Side-chain changes in a nanobody designed against ribonuclease VapC

The site on ribonuclease VapC from Truepera sp. is largely helical and mixes exposed hydrophobic side chains with charged ones. A binder must cover the former closely without burying the latter unpaired. The binder here is a 118-residue nanobody, numbered sequentially rather than by an antibody scheme. All structures and effects on binding are computed, not measured.

Target, possibly one domain of the protein: MPKRYLLDTDLLIAAFRVNRKAVSFMAGLTGDQLVCSTVTYIEVAAGEFRRDPRRDQTLRDMFQGFTLVPLSEEIAKRAGREVVRIGSAVAKLRSGDLAIGATALVERRTLVTRNVKHFALIPGLKIEDWSE

Starting binder: QVQLQESGGGLVQAGGSLRLSCAASGTTYKILFSGWYRQAPGKERELVAGIIAEHFKIYADSVKSRFTISRDNAKNTVYLQMNSLKPEDTAVYYCAAFYEDDVDVEYWGQGTQVTVSS

Predicted complex (target, then binder):
């Protein structure tokens, strides 16, 4: 049974730049493993629109074949609980990271990211570093 | 040993089209990346378009909507359809690939010249 993954923004950006480890990781995935948060979509879209606001088709092409997990009420509630559990250390997380981590927890998926130190602040989150 | 052979280059008028082909031989390994790079005289080689496995196509900003990359797995061949060509597209075009068992090894073709006249 292939692992249930949630793919973080940094993996996708690295793959778009043809980083060899990122590409190797991505190429080993089945279509059912191409899953990311809509928060990752926000982050990629912001980068693309900053370059050219007419990049709608580019975004569609970049995310073809992906399942996008929306920031549901359940995920938002879980993110809120994690803010309290992490305490003052939450200032070390970007708000998008917390939402992505909560998505992985609710979806019972292993988060694939190089940002292991930051995401390790979120209790119970399974993390796989794509660069190893 | 993996070998990549480009074809389809040539001289074309601005606004015209060309289709580049890159045939791979010498491997049955799973392909991880195949793509097209180009290098104009005095410039650094730049990515033009790529396919990551079977999942993603990526394009340089300068060629988006004009160029299309595709692959025929049965023929082990990757294509670059180049439409609405501009003199700025003049370069040597190289195909590149890497494979599962040799992820740290890049394979490159010898290059094919594309010249776009005004």
């Amino acid at each position: 049974m292939p692992k249930r993954y949630l793919l973080d923004t940094d993996l996708l950006i690295a793959a778009f730049r043809v980083n060899r480890k990122a590409v190797s990781f991505m190429a080993g995935l089945t279509g059912d493993q191409l899953v990311c948060s809509t928060v990752t979509y926000i982050e990629v879209a912001a980068g693309e629109f900053r370059r050219d606001p007419r990049r709608d088709q580019t975004l569609r092409d970049m995310f073809q074949g992906f399942t996008l997990v929306p920031l549901s009420e359940e995920i938002a509630k879980r993110a809120g609980r994690e803010v309290v559990r992490i305490g003052s250390a939450v200032a070390k997380l970007r708000s998008g990271d917390l939402a992505i981590g909560a998505t992985a927890l609710v979806e019972r998926r292993t988060l694939v990211t190089r940002n292991v130190k930051h995401f390790a602040l979120i209790p119970g989150l399974k993390i796989e570093d794509w660069s190893e | 040993q993996v070998q990549l052979q480009e074809s389809g280059g040539g001289l074309v008028q601005a606004g015209g089209s060309l289709r580049l082909s890159c045939a791979a031989s010498g491997t049955t390994y799973k392909i991880l990346f195949s793509g097209w790079y180009r290098q104009a005289p005095g410039k650094e080689r730049e990515l033009v378009a790529g396919i990551i496995a079977e999942h993603f196509k990526i394009y340089a900003d300068s060629v988006k909507s004009r160029f299309t990359i595709s692959r025929d797995n049965a023929k082990n061949t990757v294509y670059l359809q180049m439409n609405s060509l501009k003199p700025e597209d003049t370069a040597v075009y190289y195909c590149a690939a890497f494979y599962e068992d040799d992820v740290d090894v890049e394979y490159w073709g010898q290059g094919t010249q594309v010249t776009v006249s005004s």

Each round alters the baseline, the best design so far, and is compared with it. All changes are in the binder.

Round 1 makes F33L in CDR1, where Phe33 rests on target Val18, and V103I in CDR3, where Val103 grazes target Arg20. If both are applied, binding is predicted to go down, so the baseline stays. Leu33 only brushes target Val18 and Val23, and Ile103 finds no steady partner. Leucine may be too small to replace the ring, though the changes cannot be separated.

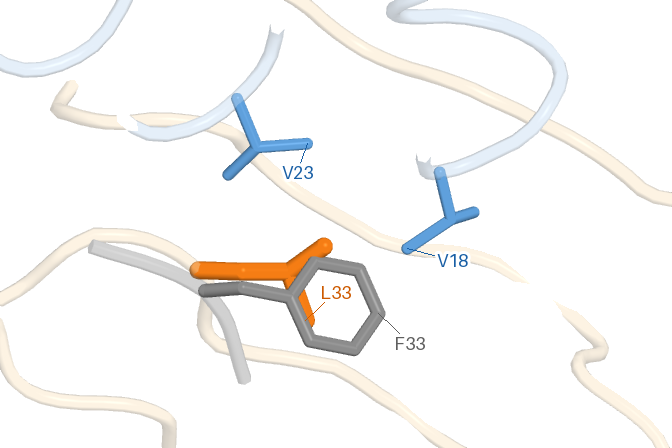
F33L beside target Val18 and Val23, with the old side chain gray, the new one orange and target residues blue. The close-ups each come from a single predicted structure, whose polar contacts are dashed; the text goes by what most predictions agree on, which may be fewer bonds.

Round 2 pairs A53G in CDR2 with E106M in CDR3. Ala53 lies against target Ala27, and Glu106 packs and forms a salt bridge with target Arg20. The predicted effect is stronger binding, and both changes enter the baseline. Gly53 scarcely meets Ala27, Met106 still packs against Arg20, and binder Val103 gains a backbone hydrogen bond to that arginine. Methionine may suit the arginine's hydrocarbon stem, or glycine may let the binder settle closer.

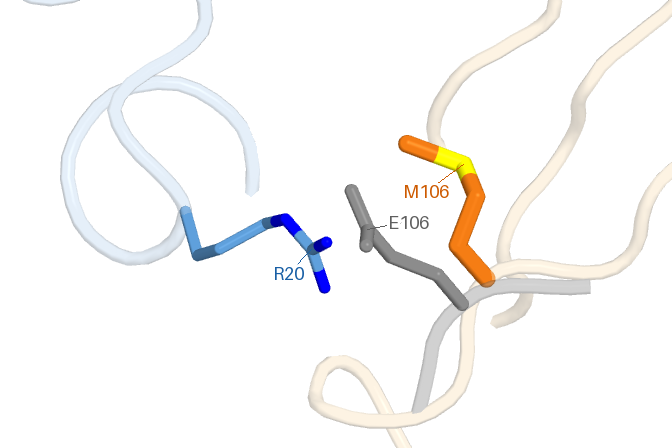
E106M beside target Arg20.

Round 3 tries I52L and V103T. Ile52, in CDR2, contacts target Ala15, Val23, Met26 and Ala27, while Val103 has its backbone bond to target Arg20. The prediction flags a possible affinity loss, and neither change is kept. Leu52 retains only Ala15 and Val23, and Thr103 has no lasting contact. Moving the branch point at 52 or adding polarity at 103 could each loosen the fit.

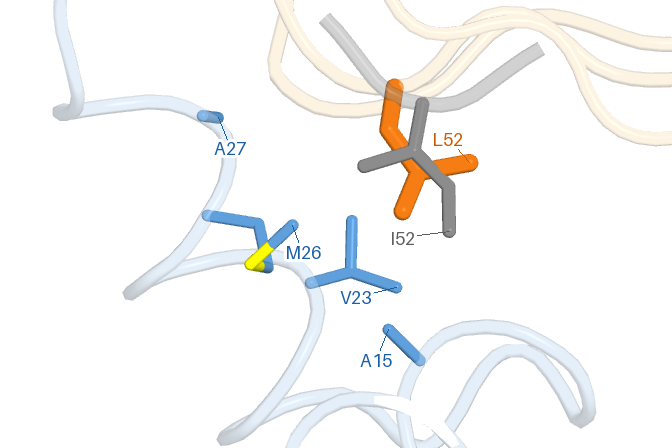
I52L with target Ala15, Val23, Met26 and Ala27.

Round 4 combines F56D and V105N. Phe56, in CDR2, sits on target Phe16, Met26 and Phe66, and Val105, in CDR3, skims target Arg20. The pair is predicted to yield a looser binder and is dropped. Asp56 makes only glancing contact with target Met26 and Leu34, while Asn105 stays marginal. A carboxylate is probably a poor partner for this hydrophobic patch.

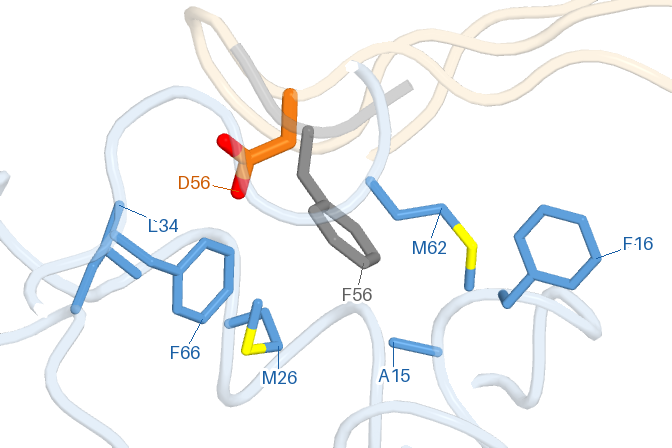
F56D with target Ala15, Phe16, Met26, Leu34, Met62 and Phe66.

Round 5 introduces I52F and V103Q, replacing the isoleucine on target Ala15, Val23, Met26 and Ala27 and the valine bonded to target Arg20. Together they render the modelled binder far less potent, and the baseline stands. Phe52 loses Ala27, Gln103 keeps the backbone bond, and framework Leu47 leaves target Val18. The ring may be too bulky, although glutamine could share the cost.

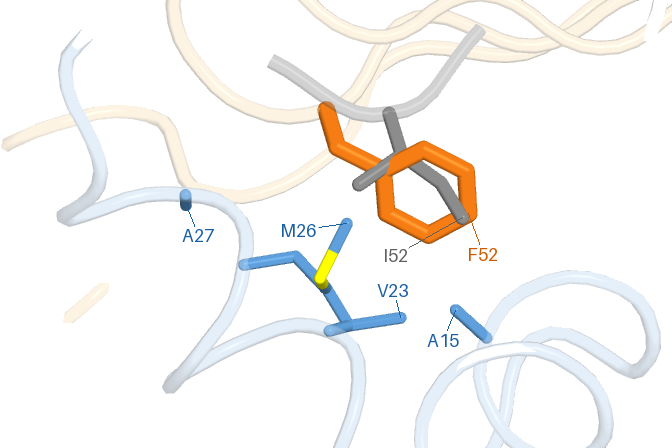
I52F with target Ala15, Val23, Met26 and Ala27.

Round 6 applies I52W and V103Q to the same two residues, with the same starting contacts. Binding is expected to fall steeply, and both are discarded. The complex cannot be modelled with confidence, so no new contacts can be assigned. Crowding by the still larger indole is plausible but unconfirmed.

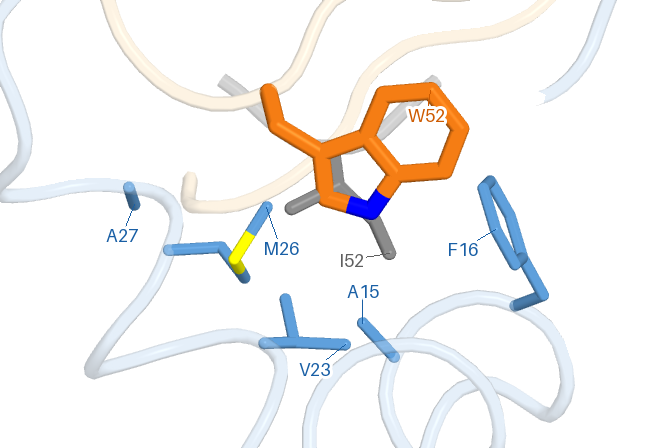
I52W with target Ala15, Phe16, Val23, Met26 and Ala27.

Round 7 makes V103I alone, where valine offers only its backbone bond to target Arg20. The computed effect is that binding gets stronger, and Ile103 joins the baseline. It keeps the bond and also packs against target Arg20, Lys21 and Ser24, presumably thanks to its extra carbon. The loss in round 1 may therefore reflect F33L, or the absence of Gly53 and Met106 at that stage.

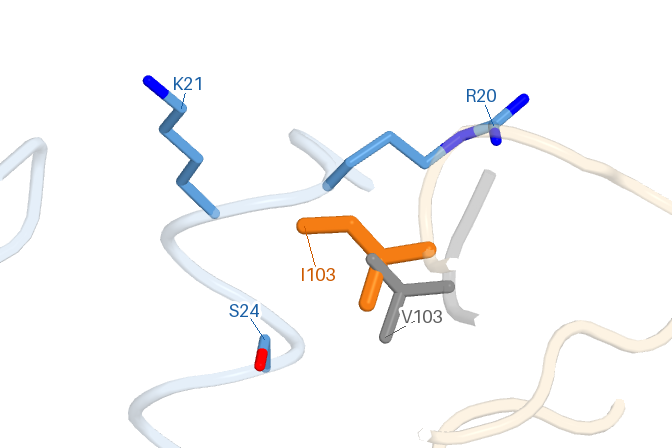
V103I with target Arg20, Lys21 and Ser24.

Round 8 brings F56V and E100D. Phe56 covers target Phe16, Met26 and Phe66, whereas Glu100, in CDR3, has no stable target contact. The calculation flags a possible gain in predicted affinity, and both are carried forward. Val56 keeps Met26 and Phe66 and exchanges Phe16 for target Leu34, while Asp100 remains unengaged. Binder His55 now packs against target Thr30 and Gly31 and hydrogen-bonds to the Gly31 backbone. A smaller hydrophobe may let CDR2 reseat, though an indirect effect of Asp100 is not excluded.

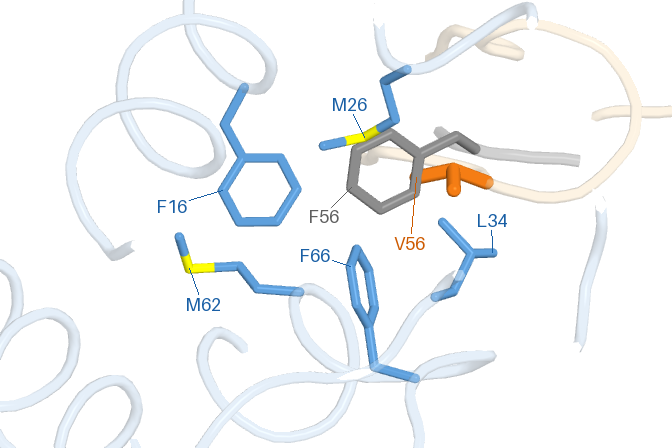
F56V with target Phe16, Met26, Leu34, Met62 and Phe66.

Round 9 tests I58V in CDR2, where Ile58 leans on target Phe16. This yields a binder predicted to be about equivalent to the baseline, which is retained. Val58 still reaches Phe16, suggesting that the extra carbon matters little here.

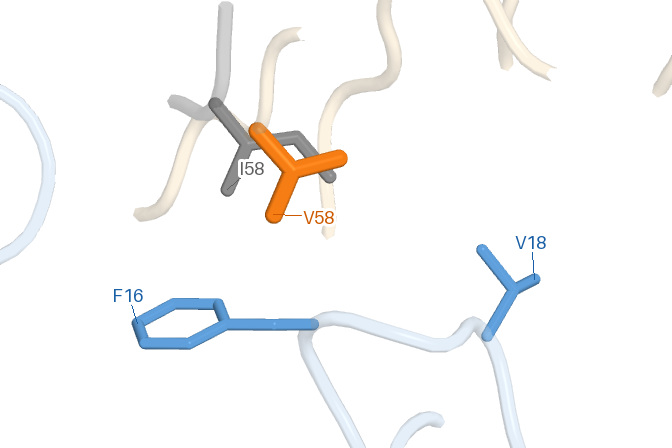
I58V with target Phe16 and Val18.

Round 10 couples G53L with I58L. Gly53 hardly contacts target Ala27, and Ile58 meets target Phe16. These changes render the binder much less potent in the prediction and are set aside. Leu58 keeps Phe16 and Leu53 reaches target Met26 and Ala27, but binder Leu32, Phe33 and Ile52 lose target Ala27, Val23 and Met26, respectively. Bulk at 53 may displace its neighbors, though Leu58 could contribute.

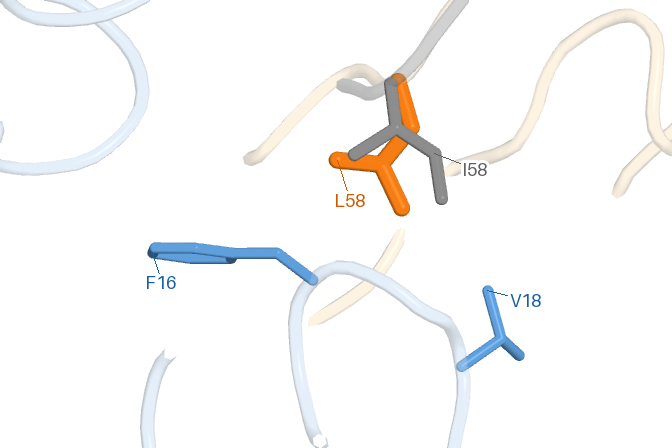
I58L with target Phe16 and Val18, the old binder laid onto the new pose.

Round 11 makes L32R and I103F. Leu32, in CDR1, lies on target Ser24 and Ala27, and Ile103 engages target Arg20, Lys21 and Ser24. With both applied, predicted binding goes down, leaving the baseline unchanged. Arg32 preserves the packing and adds a hydrogen bond to Ser24, but Phe103 has no persistent contact and binder Met106 leaves Arg20. A ring that disturbs CDR3 seems the likelier cause.

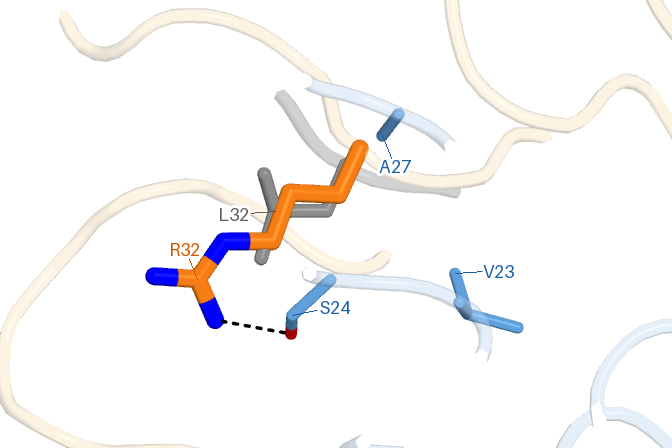
L32R with target Val23, Ser24 and Ala27.

Round 12 makes G53D alone, at the glycine that just grazes target Ala27. The expected effect is weaker binding, so glycine stays. Asp53 packs against Ala27, and binder Lys30 gains a hydrogen bond to that residue's backbone, but binder His55 loses its bond to target Gly31. Added bulk or charge may unsettle CDR2.

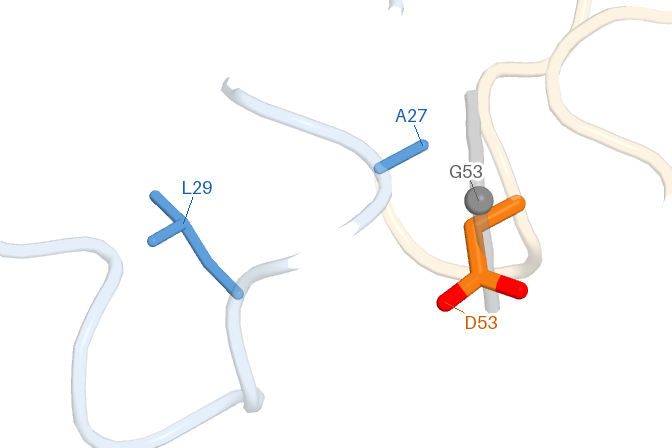
G53D with target Ala27 and Leu29.

Round 13 combines I52L with V56F. Ile52 spans target Ala15, Val23, Met26 and Ala27, and Val56 touches target Met26, Leu34 and Phe66. The prediction flags a possible large affinity loss, and neither is adopted. Leu52 again gives up Met26 and Ala27, binder Phe33 again loses Val23, and Phe56 trades Leu34 for target Phe16. The repeated pattern suggests that leucine fits poorly at 52, with the restored ring perhaps adding to the cost.

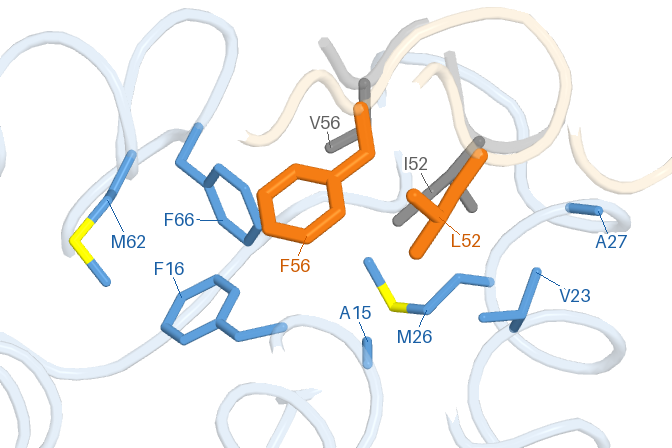
V56F and I52L with target Ala15, Phe16, Val23, Met26, Ala27, Met62 and Phe66.

Round 14 tries L32M and G53A, where Leu32 contacts target Ser24 and Ala27 and Gly53 skims Ala27. The pair is predicted to yield a looser binder and is not kept. Met32 retains both contacts and Ala53 packs against Ala27, yet binder His55 loses target Thr30 and Gly31, hydrogen bond included. Even a methyl at 53 may hold the loop away, though Met32 is not tested alone.

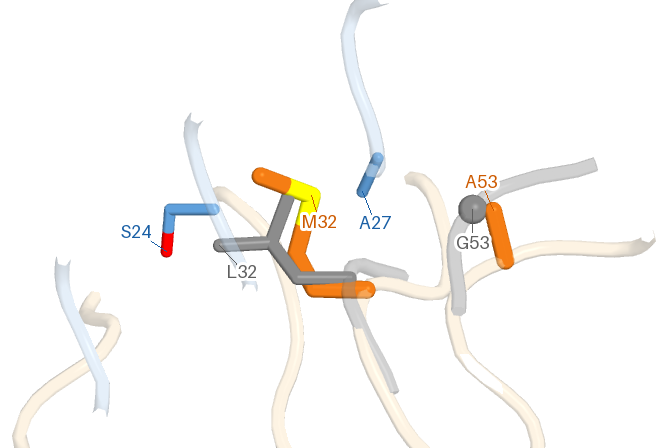
L32M and G53A with target Ser24 and Ala27.

Round 15 makes L32K and I52S. Leu32 rests on target Ser24 and Ala27, and Ile52 on target Ala15, Val23, Met26 and Ala27. The changes are predicted to render the binder far less potent, and the baseline holds. Lys32 keeps its packing. Ser52 hydrogen-bonds to the backbones of Val23 and Ala27 but packs only against Val23, and binder His55 loses its bond to target Gly31. The new bonds probably cannot repay the lost hydrophobic contact.

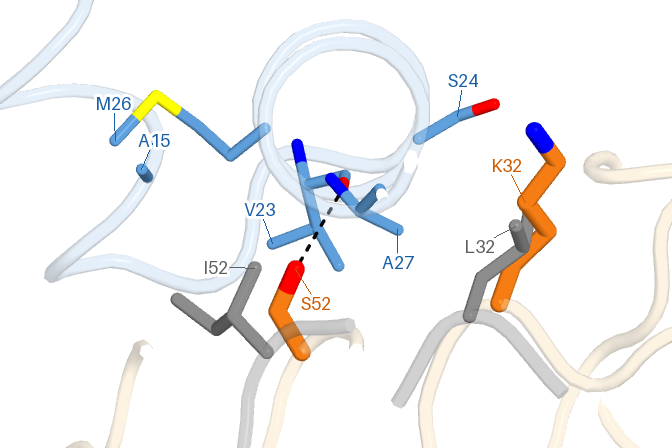
I52S and L32K with target Ala15, Val23, Ser24, Met26 and Ala27.

The best design overall comes from round 8 and carries A53G, F56V, E100D, V103I and E106M. It is predicted to bind far better than the start, with a confidently modelled interface.

Final binder: QVQLQESGGGLVQAGGSLRLSCAASGTTYKILFSGWYRQAPGKERELVAGIIGEHVKIYADSVKSRFTISRDNAKNTVYLQMNSLKPEDTAVYYCAAFYDDDIDVMYWGQGTQVTVSS

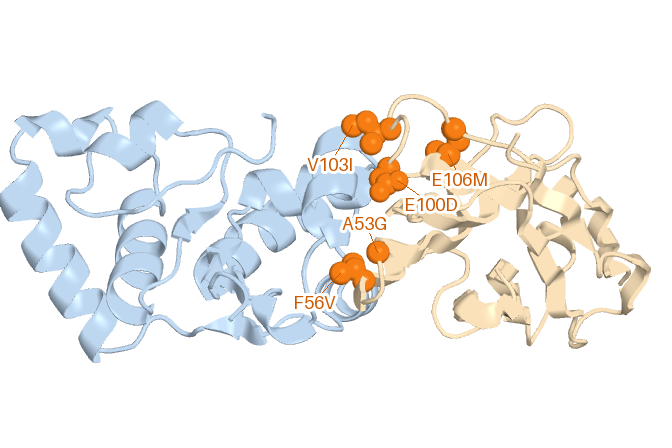
The final complex, with the target pale blue, the binder pale orange and side chains that differ from the start as orange spheres.

For this target, the predictions favor compact hydrophobic side chains. In CDR2 they favor Ile52 on target Ala15, Val23, Met26 and Ala27, glycine at 53, Val56 on target Met26, Leu34 and Phe66, and isoleucine or valine at 58 on target Phe16, with His55 bonded to the target Gly31 backbone. In CDR1, Leu32 covers target Ser24 and Ala27, and Phe33 covers target Val18 and Val23. In CDR3, Phe98, Ile103 and Met106 pack around target Arg20, which also hydrogen-bonds to the backbone at binder positions 103 and 104, and the Glu106 salt bridge appears dispensable. The predictions disfavor designs with leucine, serine or a ring at 52, any side chain tried at 53, aspartate at 56, or a polar or aromatic residue at 103, although most of these are seen only alongside a second change.